# Editing a nanobody against FliW

The surface this nanobody covers on FliW, a flagellar assembly protein from Micrococcales, takes in an acidic loop, hydrophobic side chains on strands and a short helix, a patch of mixed charge, and the C-terminal end of the chain shown.

Target sequence: MTGLVTFIAPPPGLSPLTEFGLEPVEEADGLYSLRSLDAPDIRLFVIDAPVYLPDYNPEVSAQQLESIGASGSDDVRVLVVTTIGDDGPSANLMAPILMHATSGEATQLILGDEWPLRMPLGA

Starting nanobody: EVQLVESGGGVVQPGGSLRLSCAASGFTLKKSPIYWYRQAAGIERELIASIILPIFIYYVDSVKGRFTISRDNSENTMYLQMNSLRAEDTGLYYCAAVKVVKLPSSRKKRYDYWGQGTLVTVSS

In silico complex, binder last:
């Protein structure tokens, strides 16, 4: 599903960018590209956490939900940035993206050190 | 309704080859994560190969270069080609796949499905 994602503040490292297009990758369910509208050369890949990270259940506060206009966990999607390096794909579990499922408003959370920045996928 | 059915197991001599098949019904494998696991007696089930993203295929070190995971979308079937088999490859081999369901709010939900297992015995 294509759509607009609007971050309430620029993701870390991507200031001042807040508006992105979310497009599915046709070859894999739950894999998307996230491309800046203002700087189209900036593109990330993200995964639906329930599809690829079934044990990933970070706590989300009511304040975090309210910051993007959500009233409960059923209103949001949890997306996780993935990268492919020489050692294969990995996911950033420290900084999930919380996105309102209808409006596309989003925030990138920064969790504690107990969550890995590079969790290997596929193993 | 959803089923994964393995076939192709059997007894083979060291150095030999087998091709395992896993046919899916009730959903399409085309975009789904797919996996092969094996379980030797007295050992926990081990992931040995998977395809979870379009351009990356995982193999555990003990099978790299000998085993090949693949998918045939026209037959809705995944495969494990096993070459240069060794005695330590003996075990029960399971296929697994993920069905992804889209919820009304555009959220995704995963369901994991497993085959029944097919026995591979490598002995002289």
């Amino acid at each position: 599903m294509t759509g607009l994602v609007t971050f309430i503040a620029p993701p870390p490292g991507l200031s001042p960018l807040t508006e992105f297009g979310l497009e599915p990758v046709e070859e894999a369910d739950g894999l998307y590209s996230l491309r800046s509208l203002d700087a189209p050369d900036i593109r990330l890949f993200v995964i639906d956490a329930p599809v690829y990270l079934p044990d990933y259940n970070p706590e989300v506060s009511a304040q975090q939900l309210e910051s993007i206009g959500a009233s409960g966990s059923d209103d949001v999607r949890v997306l996780v940035v993935t990268t492919i390096g020489d050692d294969g794909p990995s996911a950033n579990l420290m900084a999930p993206i919380l996105m309102h499922a209808t409006s596309g408003e989003a925030t990138q959370l920064i969790l504690g050190d107990e969550w890995p920045l590079r969790m290997p996928l596929g193993a | 309704e959803v089923q994964l059915v393995e076939s192709g197991g059997g007894v083979v001599q060291p150095g030999g080859s087998l091709r395992l098949s896993c046919a899916a019904s009730g959903f399409t494998l085309k975009k789904s994560p797919i996996y092969w696991y094996r379980q030797a007696a007295g050992i926990e089930r081990e992931l040995i190969a998977s395809i979870i993203l379009p351009i990356f295929i995982y193999y555990v070190d003990s099978v790299k270069g000998r085993f090949t995971i693949s998918r045939d979308n026209s037959e809705n079937t995944m495969y494990l080609q096993m070459n240069s088999l060794r005695a330590e490859d003996t075990g029960l081999y399971y296929c697994a796949a993920v069905k992804v369901v889209k919820l009304p709010s555009s959220r995704k939900k995963r369901y994991d499905y497993w085959g029944q297992g097919t026995l591979v015995t490598v002995s002289s």

Every structure and binding outcome here comes from prediction, and none has been measured. Numbering runs sequentially along each chain and follows no antibody scheme.

Of the nanobody's binding loops, CDR1 lies along the target's acidic loop, E26 to D29. CDR2 covers target L31, Y52, I84, P89 and the tail, L121 to A123. CDR3 reaches the helix around target V51 and the charged patch around D74 and R77. Each mutant is made from, and compared with, the best design so far, called the incumbent.

## K to W at position 102 and S to F at position 106

With these aromatic edits in CDR3, the mutant ranks far worse. In the incumbent, K102 has no stable target contact and S106 only grazes target R77. The mutant cannot be placed reliably on FliW. Since the old residues touch so little, the added bulk may be responsible, though the pair does not show which edit matters.

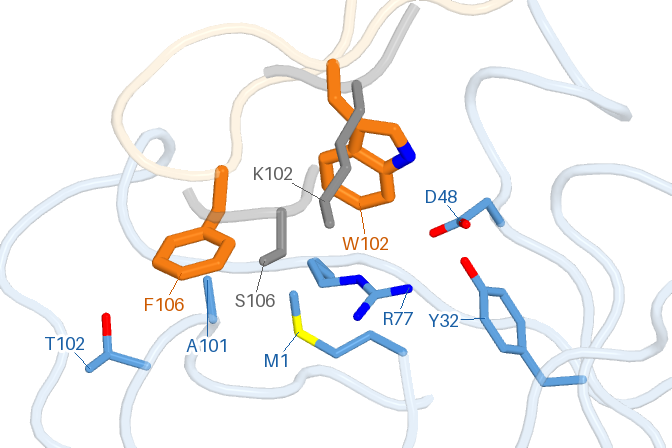
K to W at position 102 and S to F at position 106 are laid onto the incumbent's pose, with old side chains gray, new ones orange, and target residues including Y32, R77 and A101 blue. Here and below, any dashes link polar atoms that lie close in one sampled model; the description keeps to bonds found in a majority of the models.

## R to D at position 107

Predicted affinity falls sharply with this CDR3 charge reversal. Binder R107 hydrogen bonds to the backbone of target D74 and rests against D74, V76 and R77. The mutant has no dependable binding geometry. Aspartate is probably too short to replace those contacts, and it would bring negative charge toward an acidic residue.

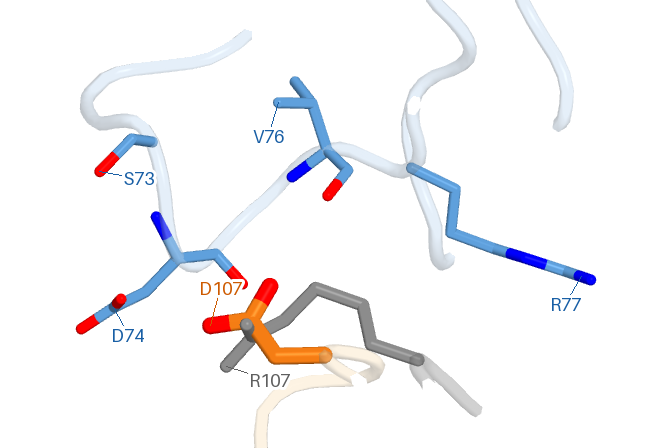
R to D at position 107 is overlaid on the incumbent's pose near target D74, V76 and R77.

## L to H at position 53

Histidine at this CDR2 position is predicted to bind far worse. Binder L53 sits among target L31, Y52 and P89, a hydrophobic group well suited to leucine. No convincing complex emerges for the mutant, plausibly because burying a polar ring there costs hydrogen bonds to water with little in return.

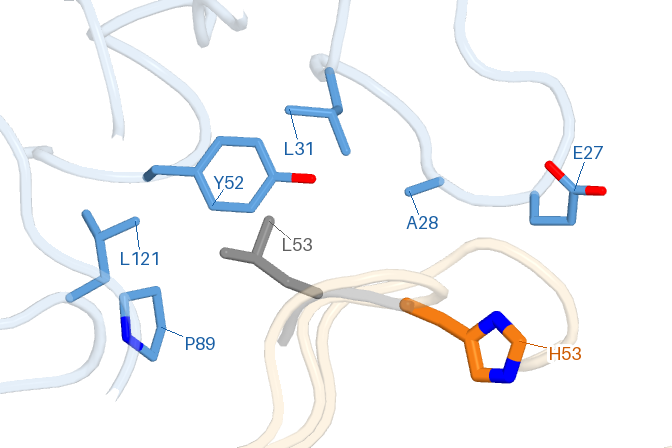
L to H at position 53 is shown with target L31, Y52 and P89.

## S to F at position 50 and F to M at position 56

The modelled interaction gets much weaker with this CDR2 pair. Binder S50 hydrogen bonds to the backbone of target G122, while F56 lies against target G88 and P89. The mutant's placement is uncertain. One edit replaces a small hydrogen-bonding group with a large ring and the other replaces a flat ring with a flexible chain, so either could be costly.

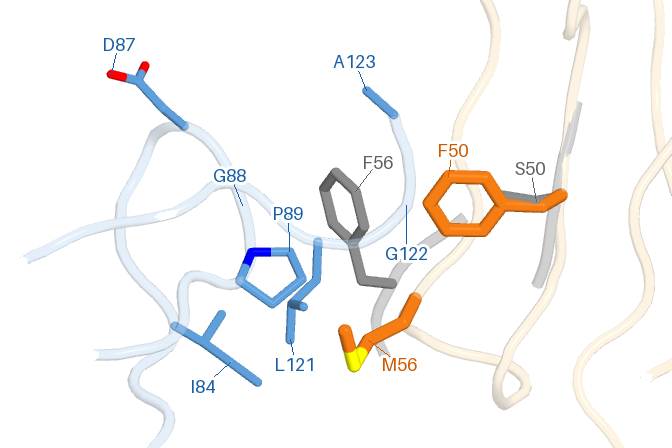
S to F at position 50 and F to M at position 56 are laid onto the incumbent's pose beside target G88, P89 and G122.

## S to T at position 106 and R to P at position 110

This CDR3 mutant is expected to be a far weaker binder. Whereas S106 hardly meets the target, binder R110 lies along target P50, V51 and P54 and hydrogen bonds to the V51 backbone. The new contacts cannot be read with confidence. Proline cannot donate that bond and also constrains the loop, but the threonine may share the blame.

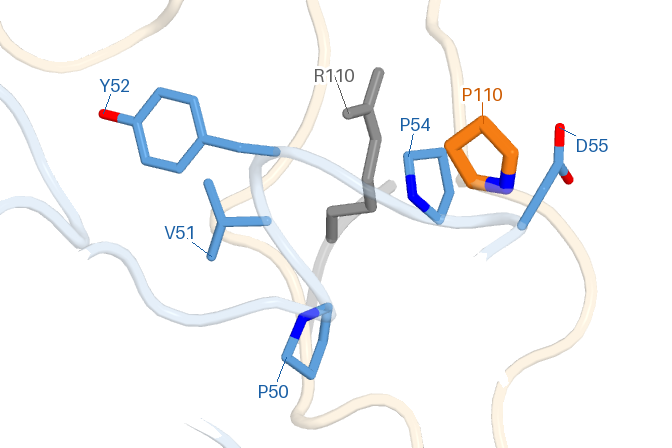
R to P at position 110 is overlaid on the incumbent's pose near target P50, V51 and P54.

## I to W at position 52 and R to L at position 110

Together these edits rank far worse. Binder I52, in CDR2, leans on target L121 and G122, and R110 bonds to the helix backbone. The mutant settles into no reliable pose. Tryptophan may crowd the target's tail, and leucine lacks arginine's reach and side-chain donors, but their effects cannot be separated.

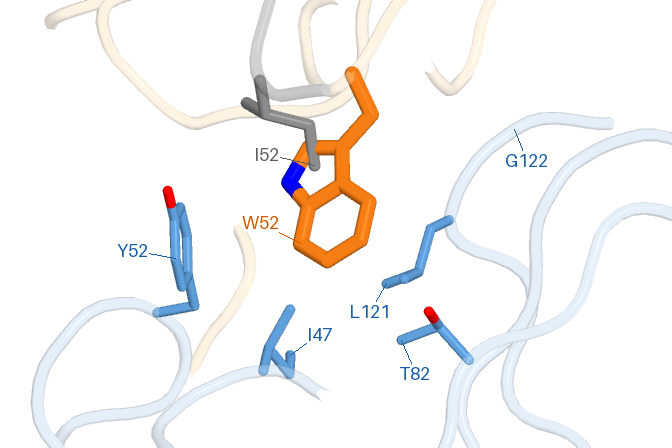
I to W at position 52 appears with target Y52, L121 and G122.

## S to W at position 105

Tryptophan at this CDR3 position leaves predicted affinity about the same. Binder S105 just brushes target A101, whereas W105 rests on target T102. Meanwhile binder K108 comes close to the like charge of target R77, which may offset the new contact. There seems to be room for bulk here, but the edit is not kept.

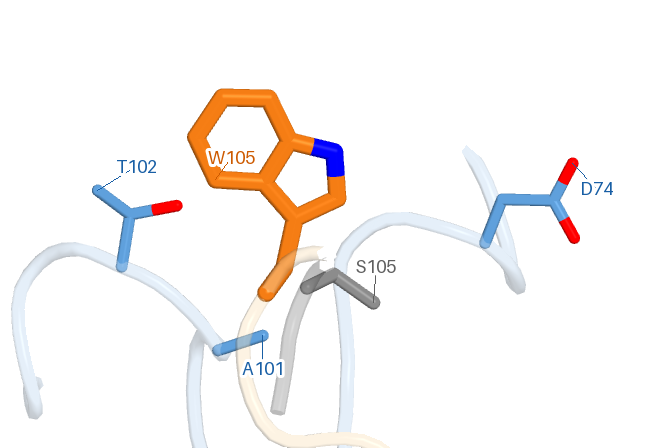
S to W at position 105 is shown beside target D74, A101 and T102.

## P to N at position 54

This CDR2 mutant ranks about level with the incumbent. Binder P54 touches target E27, A28 and L31, while asparagine keeps only E27. Elsewhere, binder P33 gains contact with target Y52, and binder F56 exchanges target G88 for I84. The gains and losses may roughly balance, and the incumbent stays.

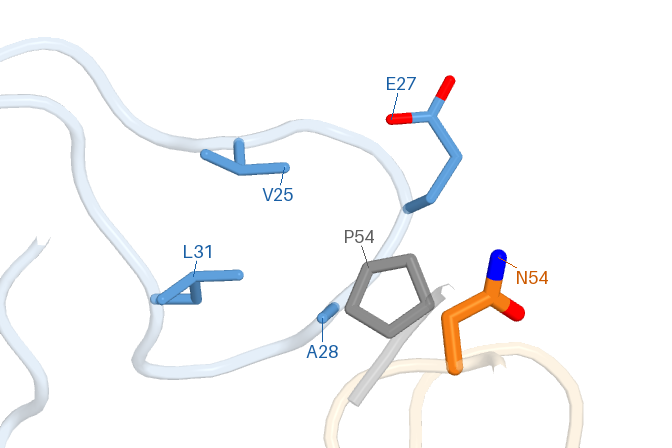
P to N at position 54 is drawn with target E27, A28 and L31.

## K to Y at position 31 and P to V at position 33

Predicted affinity falls steeply with these CDR1 edits. Binder K31 runs along target E26 to D29, hydrogen bonding to the E26 backbone and, through its own backbone, to that of D29. Binder P33 only skims target Y52. The mutant has no trustworthy pose. Removing a positive charge beside an acidic loop is a plausible cause, although losing proline could also reshape CDR1.

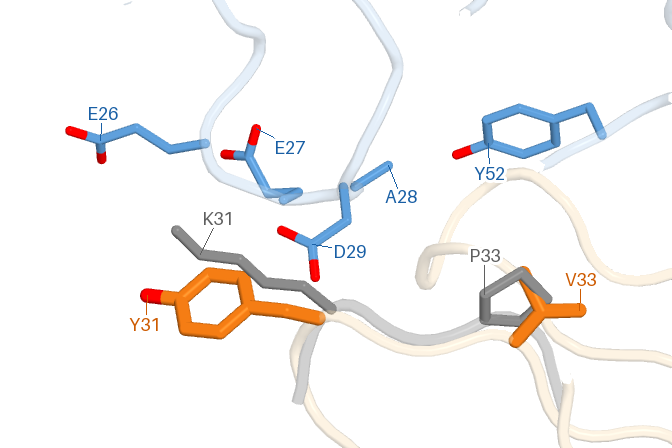
K to Y at position 31 and P to V at position 33 are laid onto the incumbent's pose near target E26 to D29 and Y52.

## I to T at position 52

The modelled interaction is essentially unchanged with threonine. Binder I52 contacts target L121 and G122. The smaller T52 retains G122, which binder F56 now reaches too. The contact with L121 therefore seems dispensable, and threonine's similar branched shape may help it fit. The starting design remains the incumbent.

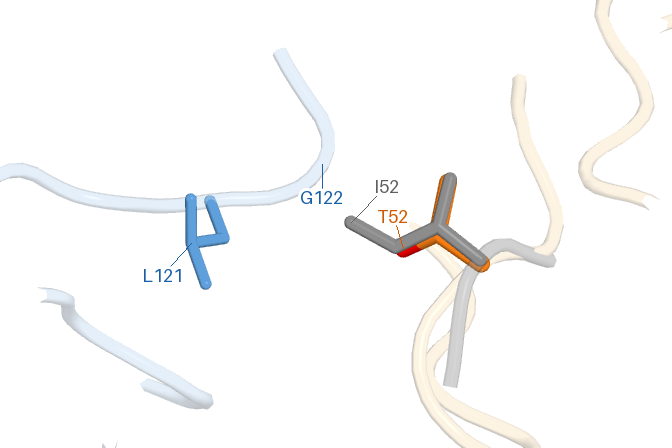
I to T at position 52 appears beside target L121 and G122.

## R to W at position 110

This single edit is predicted to bind far worse. Arginine combines contact along target P50, V51 and P54 with a hydrogen bond to the V51 backbone, while the tryptophan mutant cannot be positioned with confidence. The site appears to favor a long, flexible donor, which also fits the paired mutants carrying proline or leucine here.

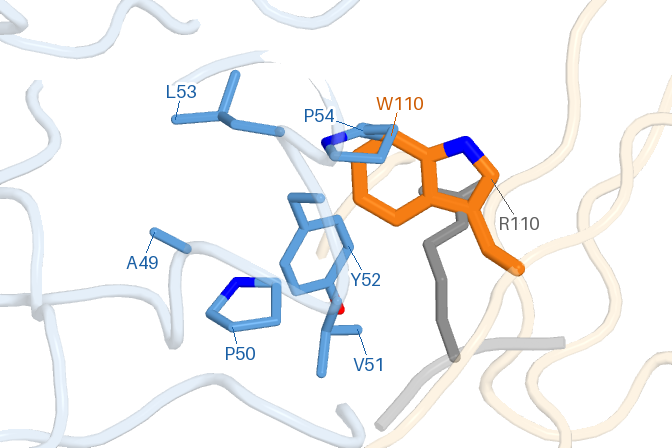
R to W at position 110 is shown against target A49 to P54.

## S to W at position 106

Tryptophan at position 106 ranks far worse. The serine makes only glancing contact with target R77, and the mutant gives no reliable interface, so the contacts do not explain the loss. A large ring may not fit here or may distort CDR3, consistent with the earlier pair containing phenylalanine.

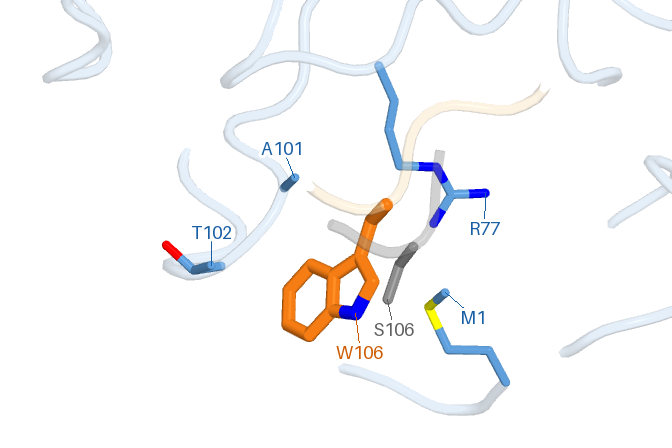
S to W at position 106 is drawn with target R77, A101 and T102.

## P to G at position 54

Glycine at position 54 ranks better, and this mutant becomes the incumbent. Where proline rests on target E27, A28 and L31, glycine merely grazes E27 and A28. The gains lie elsewhere: binder P33 meets target Y52, binder F56 trades target G88 for I84, and binder K108 forms a salt bridge with target D48.

Asparagine produces the same changes at P33 and F56 without a better rank, so those alone are unlikely to explain it. Glycine's small size and backbone freedom may let the whole interface settle more comfortably.

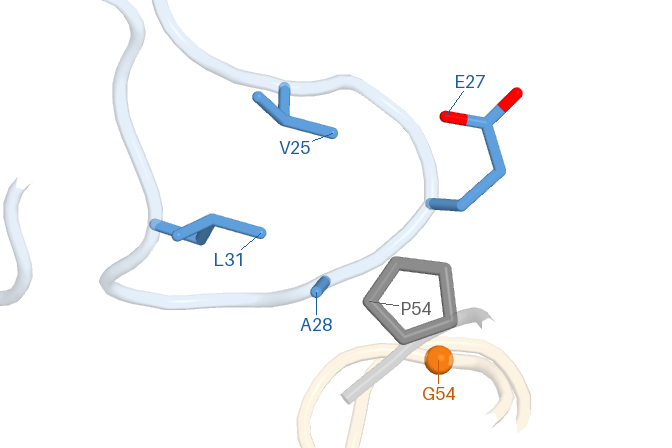
P to G at position 54 appears with target E27, A28 and L31.

## I to E at position 57 and K to E at position 102

Predicted affinity rises with these glutamates, and both are carried forward. Binder position 57, in CDR2, has no persistent target contact before or after, and position 102 loses only a faint touch on target M1. Binder K31 gains a salt bridge with target E26, while binder K108 loses its salt bridge with target D48 and a hydrogen bond to target Y32. These mixed changes offer no clear explanation, and neither edit can be credited alone.

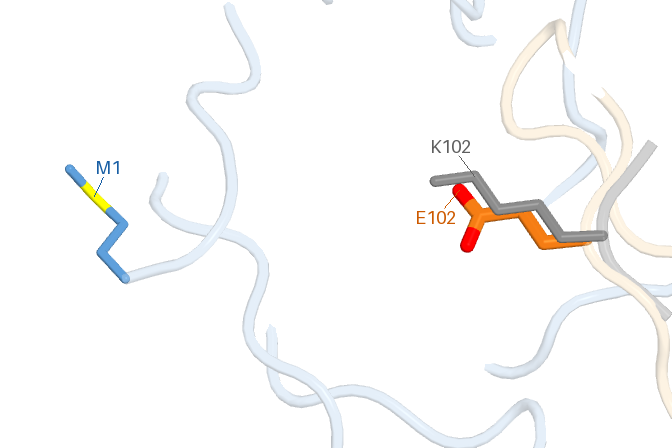
K to E at position 102 is shown with target M1.

## K to P at position 108

The proline mutant is expected to be a weaker binder. In the incumbent's CDR3, K108 touches target D48 but sits near the like charge of target R77. Proline removes that charge and contacts both residues. However, binder R107 loses its packing against target D74 and V76, and binder E102 approaches the negative D48 while gaining a hydrogen bond to target Y32. Proline's rigid backbone may bend the loop at its neighbors' expense.

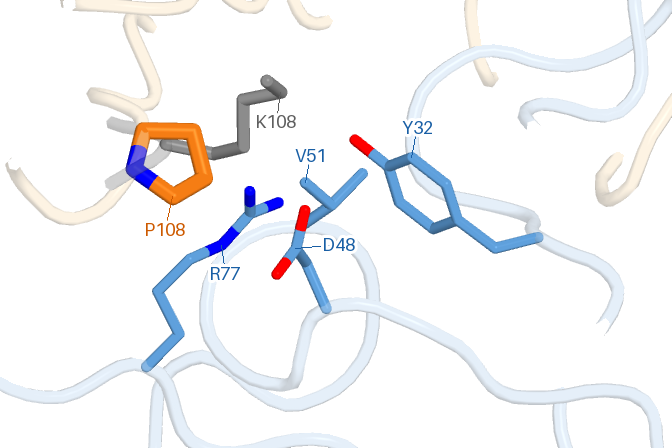
P replacing K at position 108 is drawn among target Y32, D48, V51 and R77.

## S to R at position 105

Arginine here is predicted to bind about as well as serine. Binder S105 now lightly touches target D74 and A101, whereas R105 hydrogen bonds to the D74 backbone and forms a salt bridge with target D75. Binder K108 gains target V51, but binder R107 loses target V76. The new polar contacts may only repay the cost of shedding water and ordering a long side chain. Serine stays.

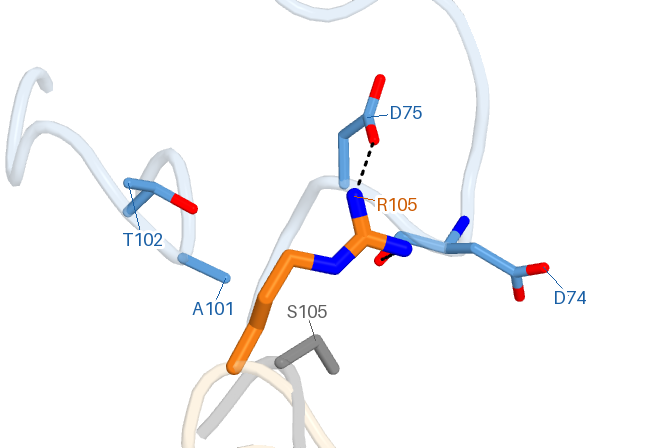
S to R at position 105 appears near target D74, D75 and A101.

## K to L at position 108

The modelled interaction gets stronger with leucine, and the edit is kept. Binder L108 maintains contact with target D48, adds target V51 and puts no positive charge beside target R77, although binder R110 loses contact with target P50. Proline also removes the charge yet ranks worse, so leucine's advantage probably lies in combining that relief with hydrophobic contact and a less constrained backbone.

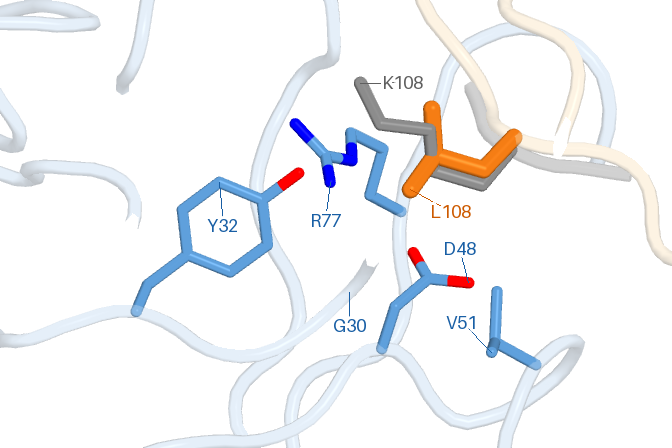
K to L at position 108 is shown with target D48, V51 and R77.

## The final design

The best design carries P to G at position 54, I to E at position 57, K to E at position 102 and K to L at position 108. It ranks far better than the start, and its interface is predicted with confidence.

Final nanobody: EVQLVESGGGVVQPGGSLRLSCAASGFTLKKSPIYWYRQAAGIERELIASIILGIFEYYVDSVKGRFTISRDNSENTMYLQMNSLRAEDTGLYYCAAVKVVELPSSRLKRYDYWGQGTLVTVSS

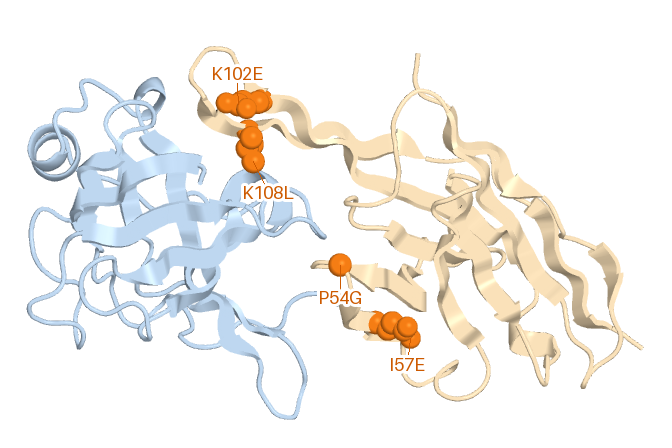
The whole final complex shows the target in pale blue and the binder in pale orange, with side chains that differ from the start as orange spheres.

## What FliW wants from a binder

The predictions favor arginine at binder position 107, which in the final design makes a backbone hydrogen bond and a salt bridge with target D74, and at position 110, which bonds to the backbone of target V51. They also favor a hydrophobic leucine at position 53, among target L31, Y52 and P89. Single edits support each of these. Binder K31 on the acidic loop, S50 at the tail and F56 against target I84 and P89 also look worth keeping, though that evidence comes from paired edits.

Around these anchors, predicted binding benefits from glycine at binder position 54, leucine at 108, and the glutamates at 57 and 102 taken together. Position 105 accepts large side chains and position 52 accepts threonine, with no clear gain. The predictions argue against a large ring at 106, a polar ring at 53, an acid at 107, proline at 108, and trading the arginine at 110 for a hydrophobic residue.